Designing a nanobody against a bacterial carrier domain

The target is a carrier domain-containing protein from Pseudomonadota, and the sequence may represent just one domain of it.

Target sequence: MKTETMLIQILESVIGVKKVTGDTRFLDIGGNSLNLVEVLKQIKAKTGVAPSPRLFFDKTRSTVAALSAEIDTLREMSSAAAPVAG

Starting nanobody: EVQLVESGGGLVQPGGSLRLSCAASGFTLSDYIMAWFRQAPGKEREGVSGIDTGDGQTYYADSVKGRFTISSDNAKNTVYLQMNSLRPEDTAVYYCARIDLDPDGGSYYKRKWYWGKGTLVTVSS

The predicted pose of the binder on its target:
Amino acid sequence: MKTETMLIQILESVIGVKKVTGDTRFLDIGGNSLNLVEVLKQIKAKTGVAPSPRLFFDKTRSTVAALSAEIDTLREMSSAAAPVAG
Amino acid sequence: EVQLVESGGGLVQPGGSLRLSCAASGFTLSDYIMAWFRQAPGKEREGVSGIDTGDGQTYYADSVKGRFTISSDNAKNTVYLQMNSLRPEDTAVYYCARIDLDPDGGSYYKRKWYWGKGTLVTVSS
Repeated sequence: MKTETMLIQILESVIGVKKVTGDTRFLDIGGNSLNLVEVLKQIKAKTGVAPSPRLFFDKTRSTVAALSAEIDTLREMSSAAAPVAG
Repeated sequence: EVQLVESGGGLVQPGGSLRLSCAASGFTLSDYIMAWFRQAPGKEREGVSGIDTGDGQTYYADSVKGRFTISSDNAKNTVYLQMNSLRPEDTAVYYCARIDLDPDGGSYYKRKWYWGKGTLVTVSS
């Protein structure tokens, strides 16, 4: 499953919203410190990693697309797979 | 200009310890993900450890958990990798990396990687 699709599903389920896209920011759909706890638990359960909670409140790095890329980076740092181009 | 300079590699016996340093210049460490990767001869480069320098959250490959510790000293602009209980399979060139997300305004984010030149660690009798 693509990381972005997984994150959309988690956010829609936990926050109870629709029409989440890659450009959606966590705070703009009702994300807060309380529901973030459950979001992070579900991300960790599915991927083995969790991004820093502070990124979910960042003005430029809290979109679904940005958070998904961060999750992918964290998975690469924790695995034997080679990093993409560098 | 972003520069990353690794040091601390060398020859060490199995069971020994080394501490790698990554001196950063051209940027301040805060709010970046910094990582160590390694590449053994004939193998793919693999992730070892990472740290979010903003809040200190750390990440480790399963093969090094409990043996390696990543840390940062933001005042010295330096990231460290403490390697304990070294094994022959830890032999590799170790690279420090800074990983950025490049928000170019489109619907696709491209990760940018800044790499050091590497430092050789040899674990052998």

The site combines a helical stretch of the target, from Ala65 to Ser78, with neighbouring loops and the region around Ser52 and Arg54. Numbering runs sequentially along each chain, not by an antibody scheme. Every structure and outcome here comes from computation, and none from an experiment. Each design makes replacements in the nanobody and is compared with the parent, the best design up to that point.

Is the Ile33→His design worth pursuing for binding? Prediction: no, it binds worse. In CDR1, Ile33 packs against the target's Glu70 and Met77, whereas the histidine design has no reliable pose. A polar ring may be a poor partner for methionine.

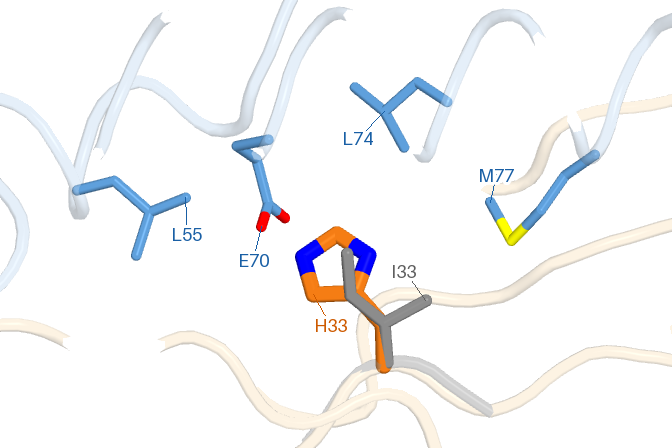
Ile33→His laid onto the parent's pose near target Glu70, Leu74 and Met77, with the old side chain gray, the new one orange and target residues blue. Here and below, any dashes link polar atoms that lie close in one sampled model; the text counts only contacts that most of the models share.

How does Arg111→Tyr compare with the parent? Prediction: it probably underperforms. This CDR3 arginine makes a hydrogen bond to target Thr73 and a salt bridge to Glu76. The tyrosine design cannot be placed with confidence, perhaps because a neutral ring cannot supply that charge pairing.

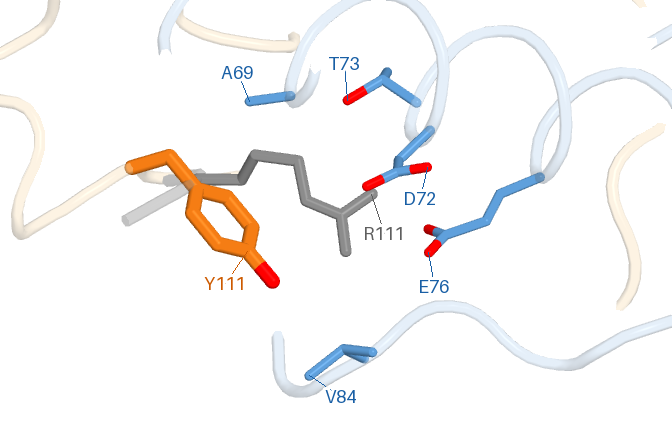
Arg111→Tyr laid onto the parent's pose near target Thr73 and Glu76.

Is Ile33→Leu likely to strengthen binding? Prediction: yes, by a large margin. Leucine keeps target Met77 and trades Glu70 for Thr73 and Leu74, while framework Phe37 gains target Ala82. Leucine is just as hydrophobic as isoleucine but branches farther from the backbone, which seems to fit this helix face better. This design becomes the parent.

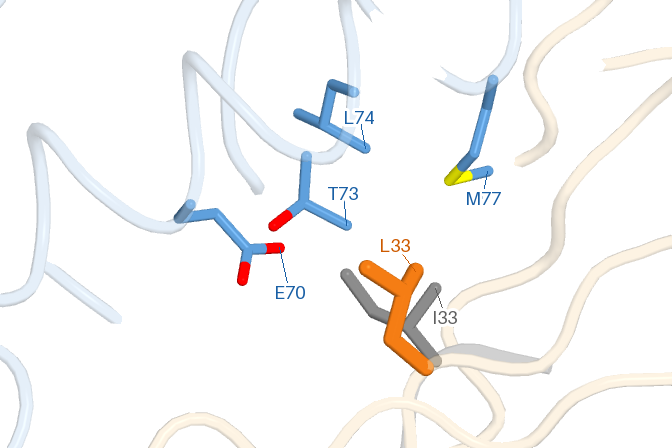
Ile33→Leu beside target Glu70, Thr73, Leu74 and Met77.

Would Tyr108→Lys count as affinity maturation? Prediction: no, affinity stays about flat. The CDR3 tyrosine only grazes target Ala65, and lysine finds no lasting partner. Phe37 loses target Ala82 at little apparent cost. The parent stays.

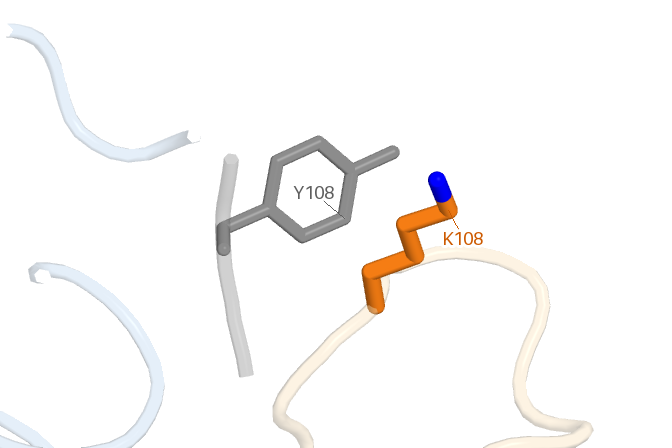
Tyr108→Lys, with the earlier binder laid onto the new pose and no target residue close enough to draw.

Is Gly54→Gln worth pursuing? Prediction: no, it binds worse. The CDR2 glycine hardly reaches the target's Arg54, while glutamine packs against it and forms a hydrogen bond. However, the nanobody's Asp31 loses its salt bridges to target Arg54 and Arg61, and Asp55 stops packing on that same Arg54. The new contact appears to displace more valuable ones.

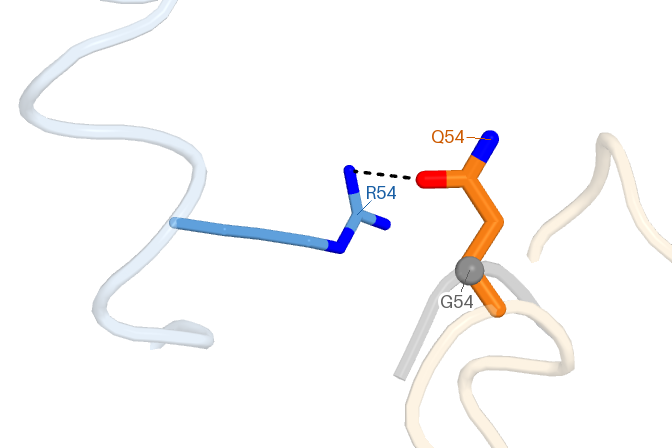
Gly54→Gln beside target Arg54.

How does Trp113→Ile fare against the parent? Prediction: it probably falls far short. In CDR3, the broad tryptophan ring rests on target Thr73, Pro83 and Ala85, and the smaller isoleucine holds no steady contact. Nanobody Ala61 and Asp62 gain backbone hydrogen bonds, but Ala35, Phe37 and Glu46 lose packing, suggesting that the interface shifts without the ring.

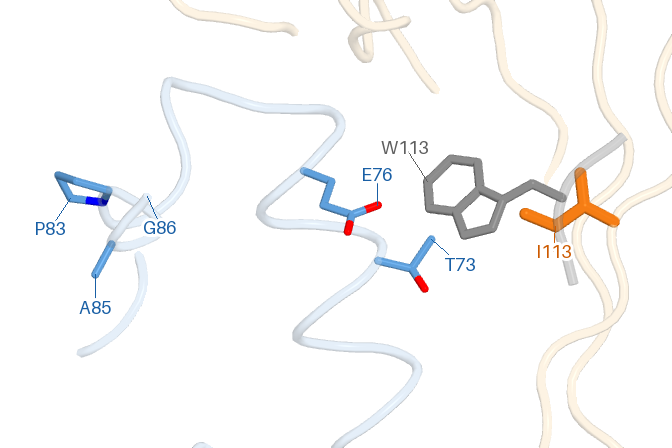
Trp113→Ile near target Thr73, Pro83 and Ala85.

Is Pro103→Ser likely to strengthen binding? Prediction: no, it is probably neutral. Neither residue at this CDR3 position stays in contact with the target, and the parent is retained.

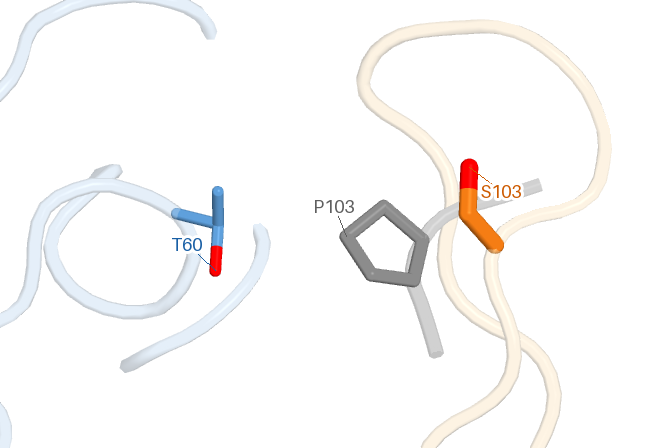
Pro103→Ser near target Thr60.

Would Asp55→Val with Trp113→Phe mature affinity? Prediction: no, the pair erodes it sharply. In CDR2, Asp55 forms a hydrogen bond with target Ser52 and a salt bridge with Arg54, which valine cannot do. Phenylalanine shrinks the ring that lies on target Thr73, Pro83 and Ala85. No dependable pose emerges, and the blame cannot be divided.

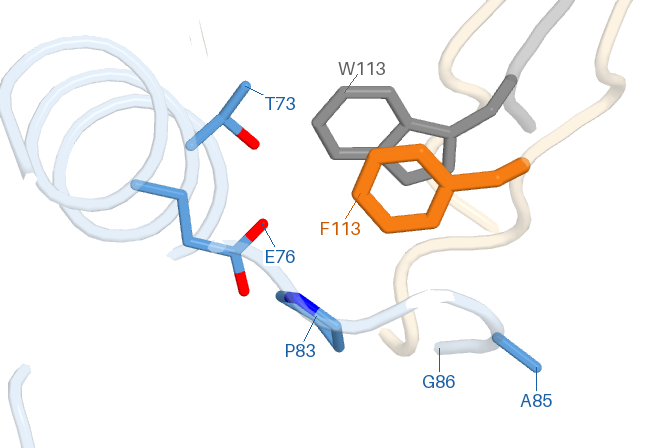
Trp113→Phe, one of the paired replacements, near target Thr73, Pro83 and Ala85.

Is the Trp113→Tyr design worth pursuing? Prediction: yes, it binds better. Tyrosine exchanges the old packing for contact with target Val84 and a hydrogen bond to Glu76. Elsewhere, nanobody Tyr59 gains target Val49 and Ile99 gains Met77, though Asp55 loses packing on target Arg54 and Arg111 now packs on Thr73 without its hydrogen bond. A ring tipped with a hydroxyl, which neither isoleucine nor phenylalanine offers, plausibly suits the nearby glutamate. This is the new parent.

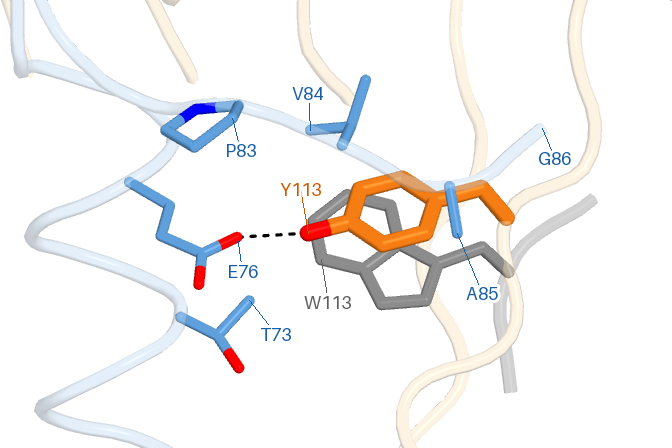
Trp113→Tyr near target Thr73, Glu76 and Val84.

How does Gly50→Lys with Leu101→Val compare? Prediction: it probably underperforms badly. Gly50 in CDR2 just brushes target Met77, and Leu101 in CDR3 packs on target Ala69 and Glu70. The new design has no trustworthy pose. Lysine may crowd the methionine, or valine may be too short, but the pairing hides which matters.

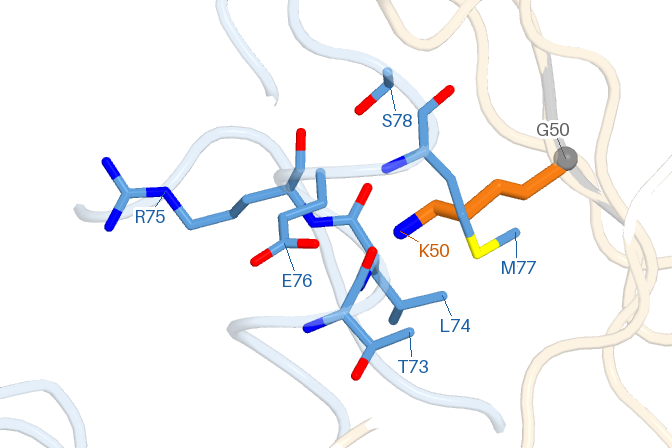
Gly50→Lys laid onto the parent's pose near target Leu74, Met77 and Ser78.

Is Gly54→Pro likely to strengthen binding? Prediction: no, it probably weakens it greatly. Proline packs on the target's Arg54, which glycine only skims, yet nanobody Asp31 again loses its salt bridges, and Glu46 leaves target Ala80. Glutamine and proline share the Asp31 loss, so glycine may be valuable for the room or backbone freedom it provides.

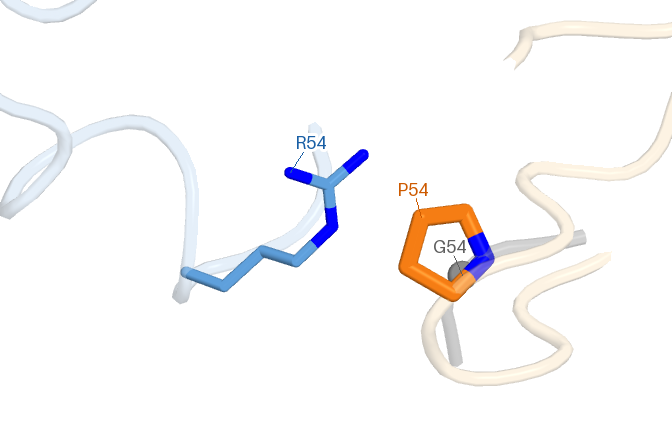
Gly54→Pro beside target Arg54.

Would Asp52→Gln be an affinity-maturing replacement? Prediction: no, affinity drops steeply. This CDR2 aspartate forms a salt bridge with target Arg54 but sits near the like-charged Glu70. Glutamine turns that repulsion into a hydrogen bond and gives up the bridge. Nearby packing rearranges, and nanobody Ser49 loses a backbone hydrogen bond to target Met77. The bridge seems to be worth more than the repulsion costs.

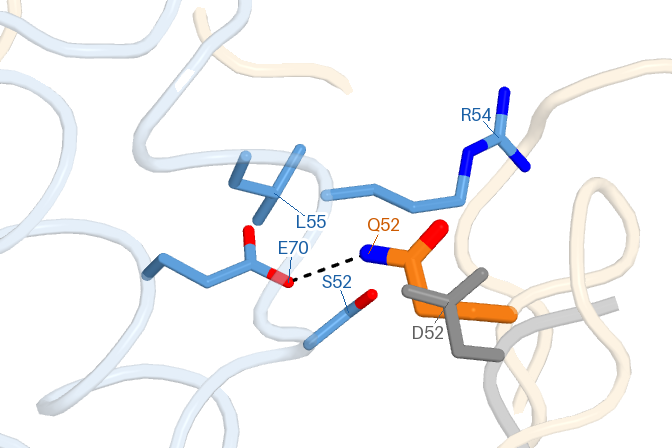
Asp52→Gln near target Arg54 and Glu70.

Is Ala35→Ser worth pursuing? Prediction: not for binding, which is about unchanged. Both small side chains pack on target Met77 from CDR1. Nanobody Gly47 loses a backbone hydrogen bond to target Ser79, and Tyr113 loses Val84, with little evident effect. Alanine stays.

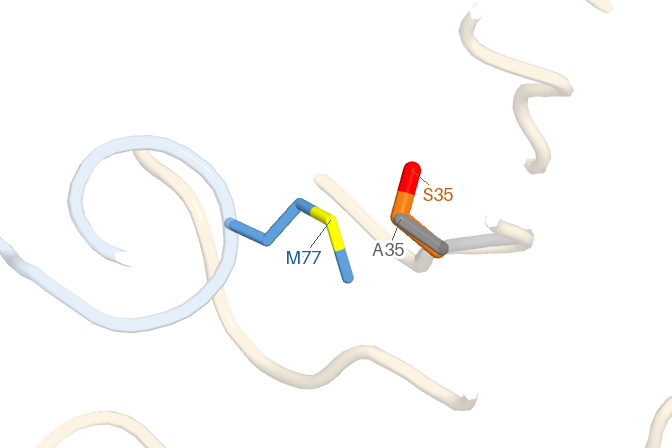
Ala35→Ser beside target Met77.

How does Gln57→Tyr with Ser107→Ala measure up? Prediction: it probably ranks far below the parent. Gln57 in CDR2 makes a hydrogen bond to the backbone of target Ala50, and Ser107 in CDR3 makes one to target Asp23. This design yields no convincing pose. The added bulk, the missing serine hydroxyl or both could be responsible.

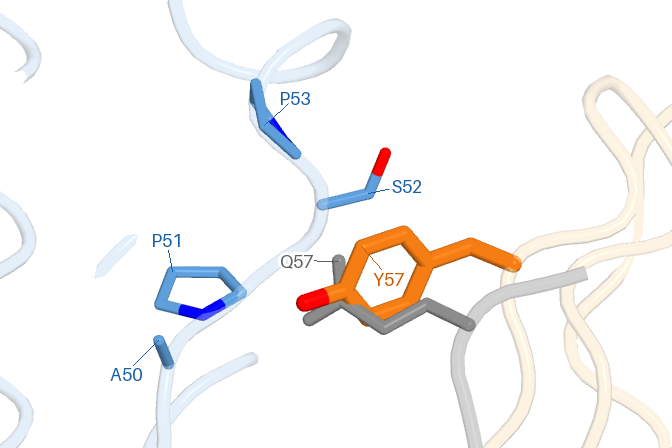
Gln57→Tyr, one of the paired replacements, near target Ala50, Pro51 and Ser52.

Is Asp31→Glu with Tyr109→Ile likely to strengthen binding? Prediction: no, it probably weakens it. In CDR1, glutamate keeps the salt bridges to target Arg54 and Arg61, and in CDR3, isoleucine keeps the packing on target Ala65, Ala66 and Ala69. Tyr113 loses target Val84, but that was tolerated with Ala35→Ser. The contacts do not explain this decline.

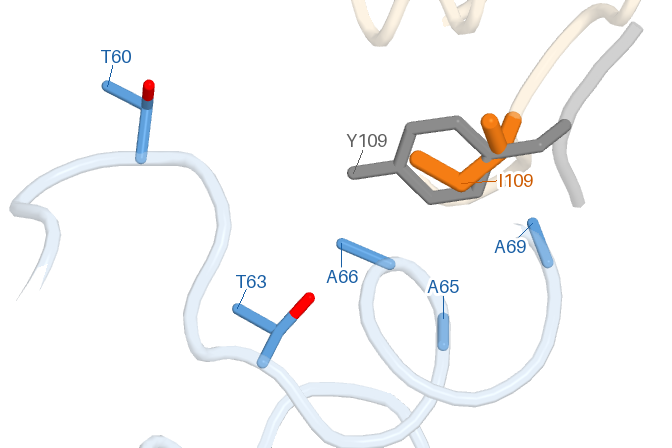
Tyr109→Ile, one of the paired replacements, beside target Ala65, Ala66 and Ala69.

Would Gln57→Ile with Asp102→Leu mature affinity? Prediction: yes, affinity improves. Isoleucine exchanges the hydrogen bond to the backbone of target Ala50 for packing on Ser52, while Tyr113 lets go of target Val84. Neither aspartate nor leucine at CDR3 position 102 holds a steady contact. The new packing may help, as may shedding a negative charge, but neither replacement is tested alone. Both pass into the new parent.

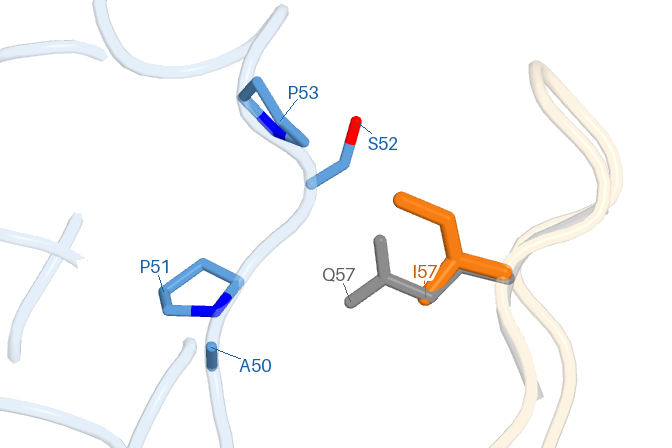
Gln57→Ile, one of the paired replacements, near target Ala50 and Ser52.

Is Asp31→Thr with Tyr108→Lys worth pursuing? Prediction: no, it binds worse. Threonine merely packs on target Arg54, giving up aspartate's salt bridges to Arg54 and Arg61. Position 108 has no stable contact before or after, and lysine there was neutral in an earlier parent, so suspicion falls on the lost charge.

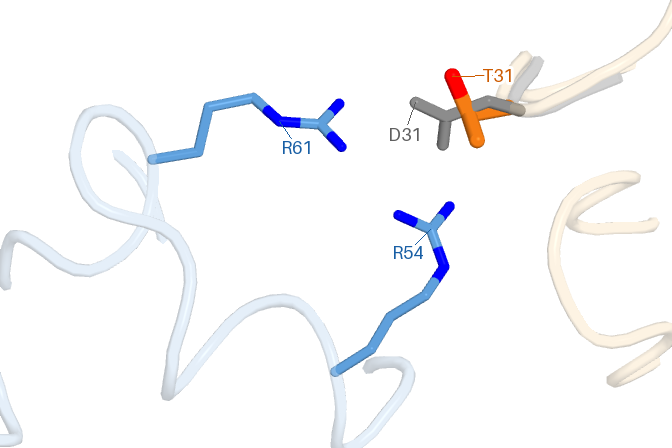
Asp31→Thr, one of the paired replacements, near target Arg54 and Arg61.

How does Asp31→Thr alone compare with the parent? Prediction: it probably underperforms. The salt bridges disappear, and here threonine keeps no steady contact at all. This replacement is enough to cause a decline, supporting the inference that the target's arginines favor an acidic partner.

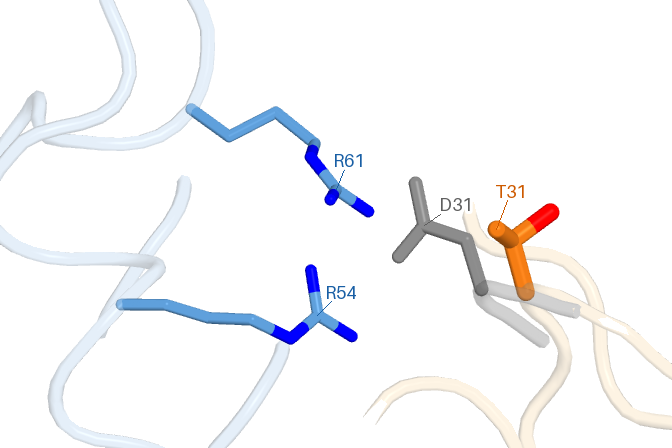
Asp31→Thr near target Arg54 and Arg61.

Is Arg111→Pro likely to strengthen binding? Prediction: no, it probably weakens it. Arginine packs on target Thr73 and pairs with Glu76, whereas proline scarcely reaches Thr73. Nanobody Leu101 picks up that threonine, apparently without compensating. As with tyrosine here, the missing positive charge is a likely cause.

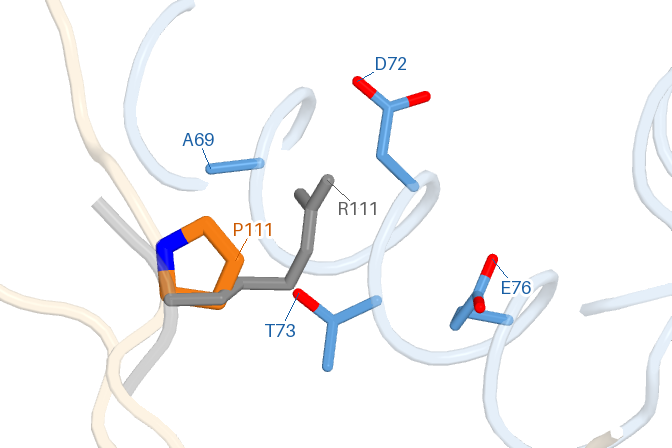
Arg111→Pro near target Thr73 and Glu76.

The best design overall carries Ile33→Leu, Gln57→Ile, Asp102→Leu and Trp113→Tyr. It is predicted to bind far better than the starting nanobody, with moderate confidence in the modelled interface.

Final nanobody: EVQLVESGGGLVQPGGSLRLSCAASGFTLSDYLMAWFRQAPGKEREGVSGIDTGDGITYYADSVKGRFTISSDNAKNTVYLQMNSLRPEDTAVYYCARIDLLPDGGSYYKRKYYWGKGTLVTVSS

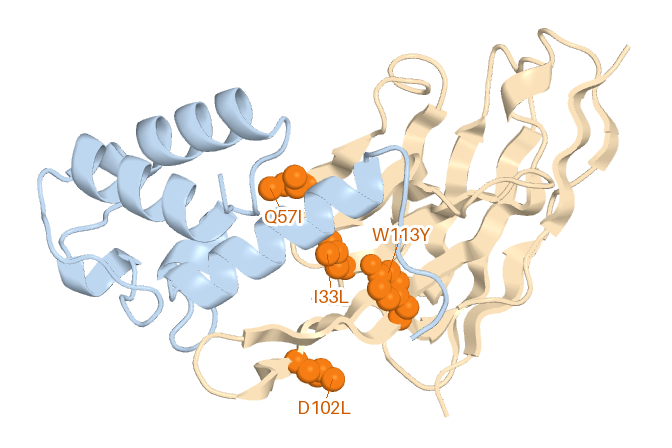
The final complex, with the target pale blue, the nanobody pale orange and side chains that differ from the start as orange spheres.

What does this target want from a binder? The predictions favor hydrophobic packing around its Thr73, Leu74 and Met77, with leucine at nanobody position 33, a small residue at 35, and support from Phe37, Tyr59 and Ile99. Nanobody Leu101 and Tyr109 cover the helix toward target Ala65. Ile57 packs on target Ser52, though its benefit is seen only together with Leu102.

Around that core, the predictions favor complementary charges. Nanobody Asp31, Asp52 and Asp55 engage target Arg54, with Asp31 also reaching Arg61, while target Glu76 takes a salt bridge from Arg111 and a hydrogen bond from Tyr113. Nanobody positions 103 and 108 tolerate the replacements tried. The predictions argue against removing the charge at 31, 52 or 111, placing histidine at 33 or isoleucine at 113, and replacing the nanobody's Gly54, where a new contact comes at the expense of established salt bridges.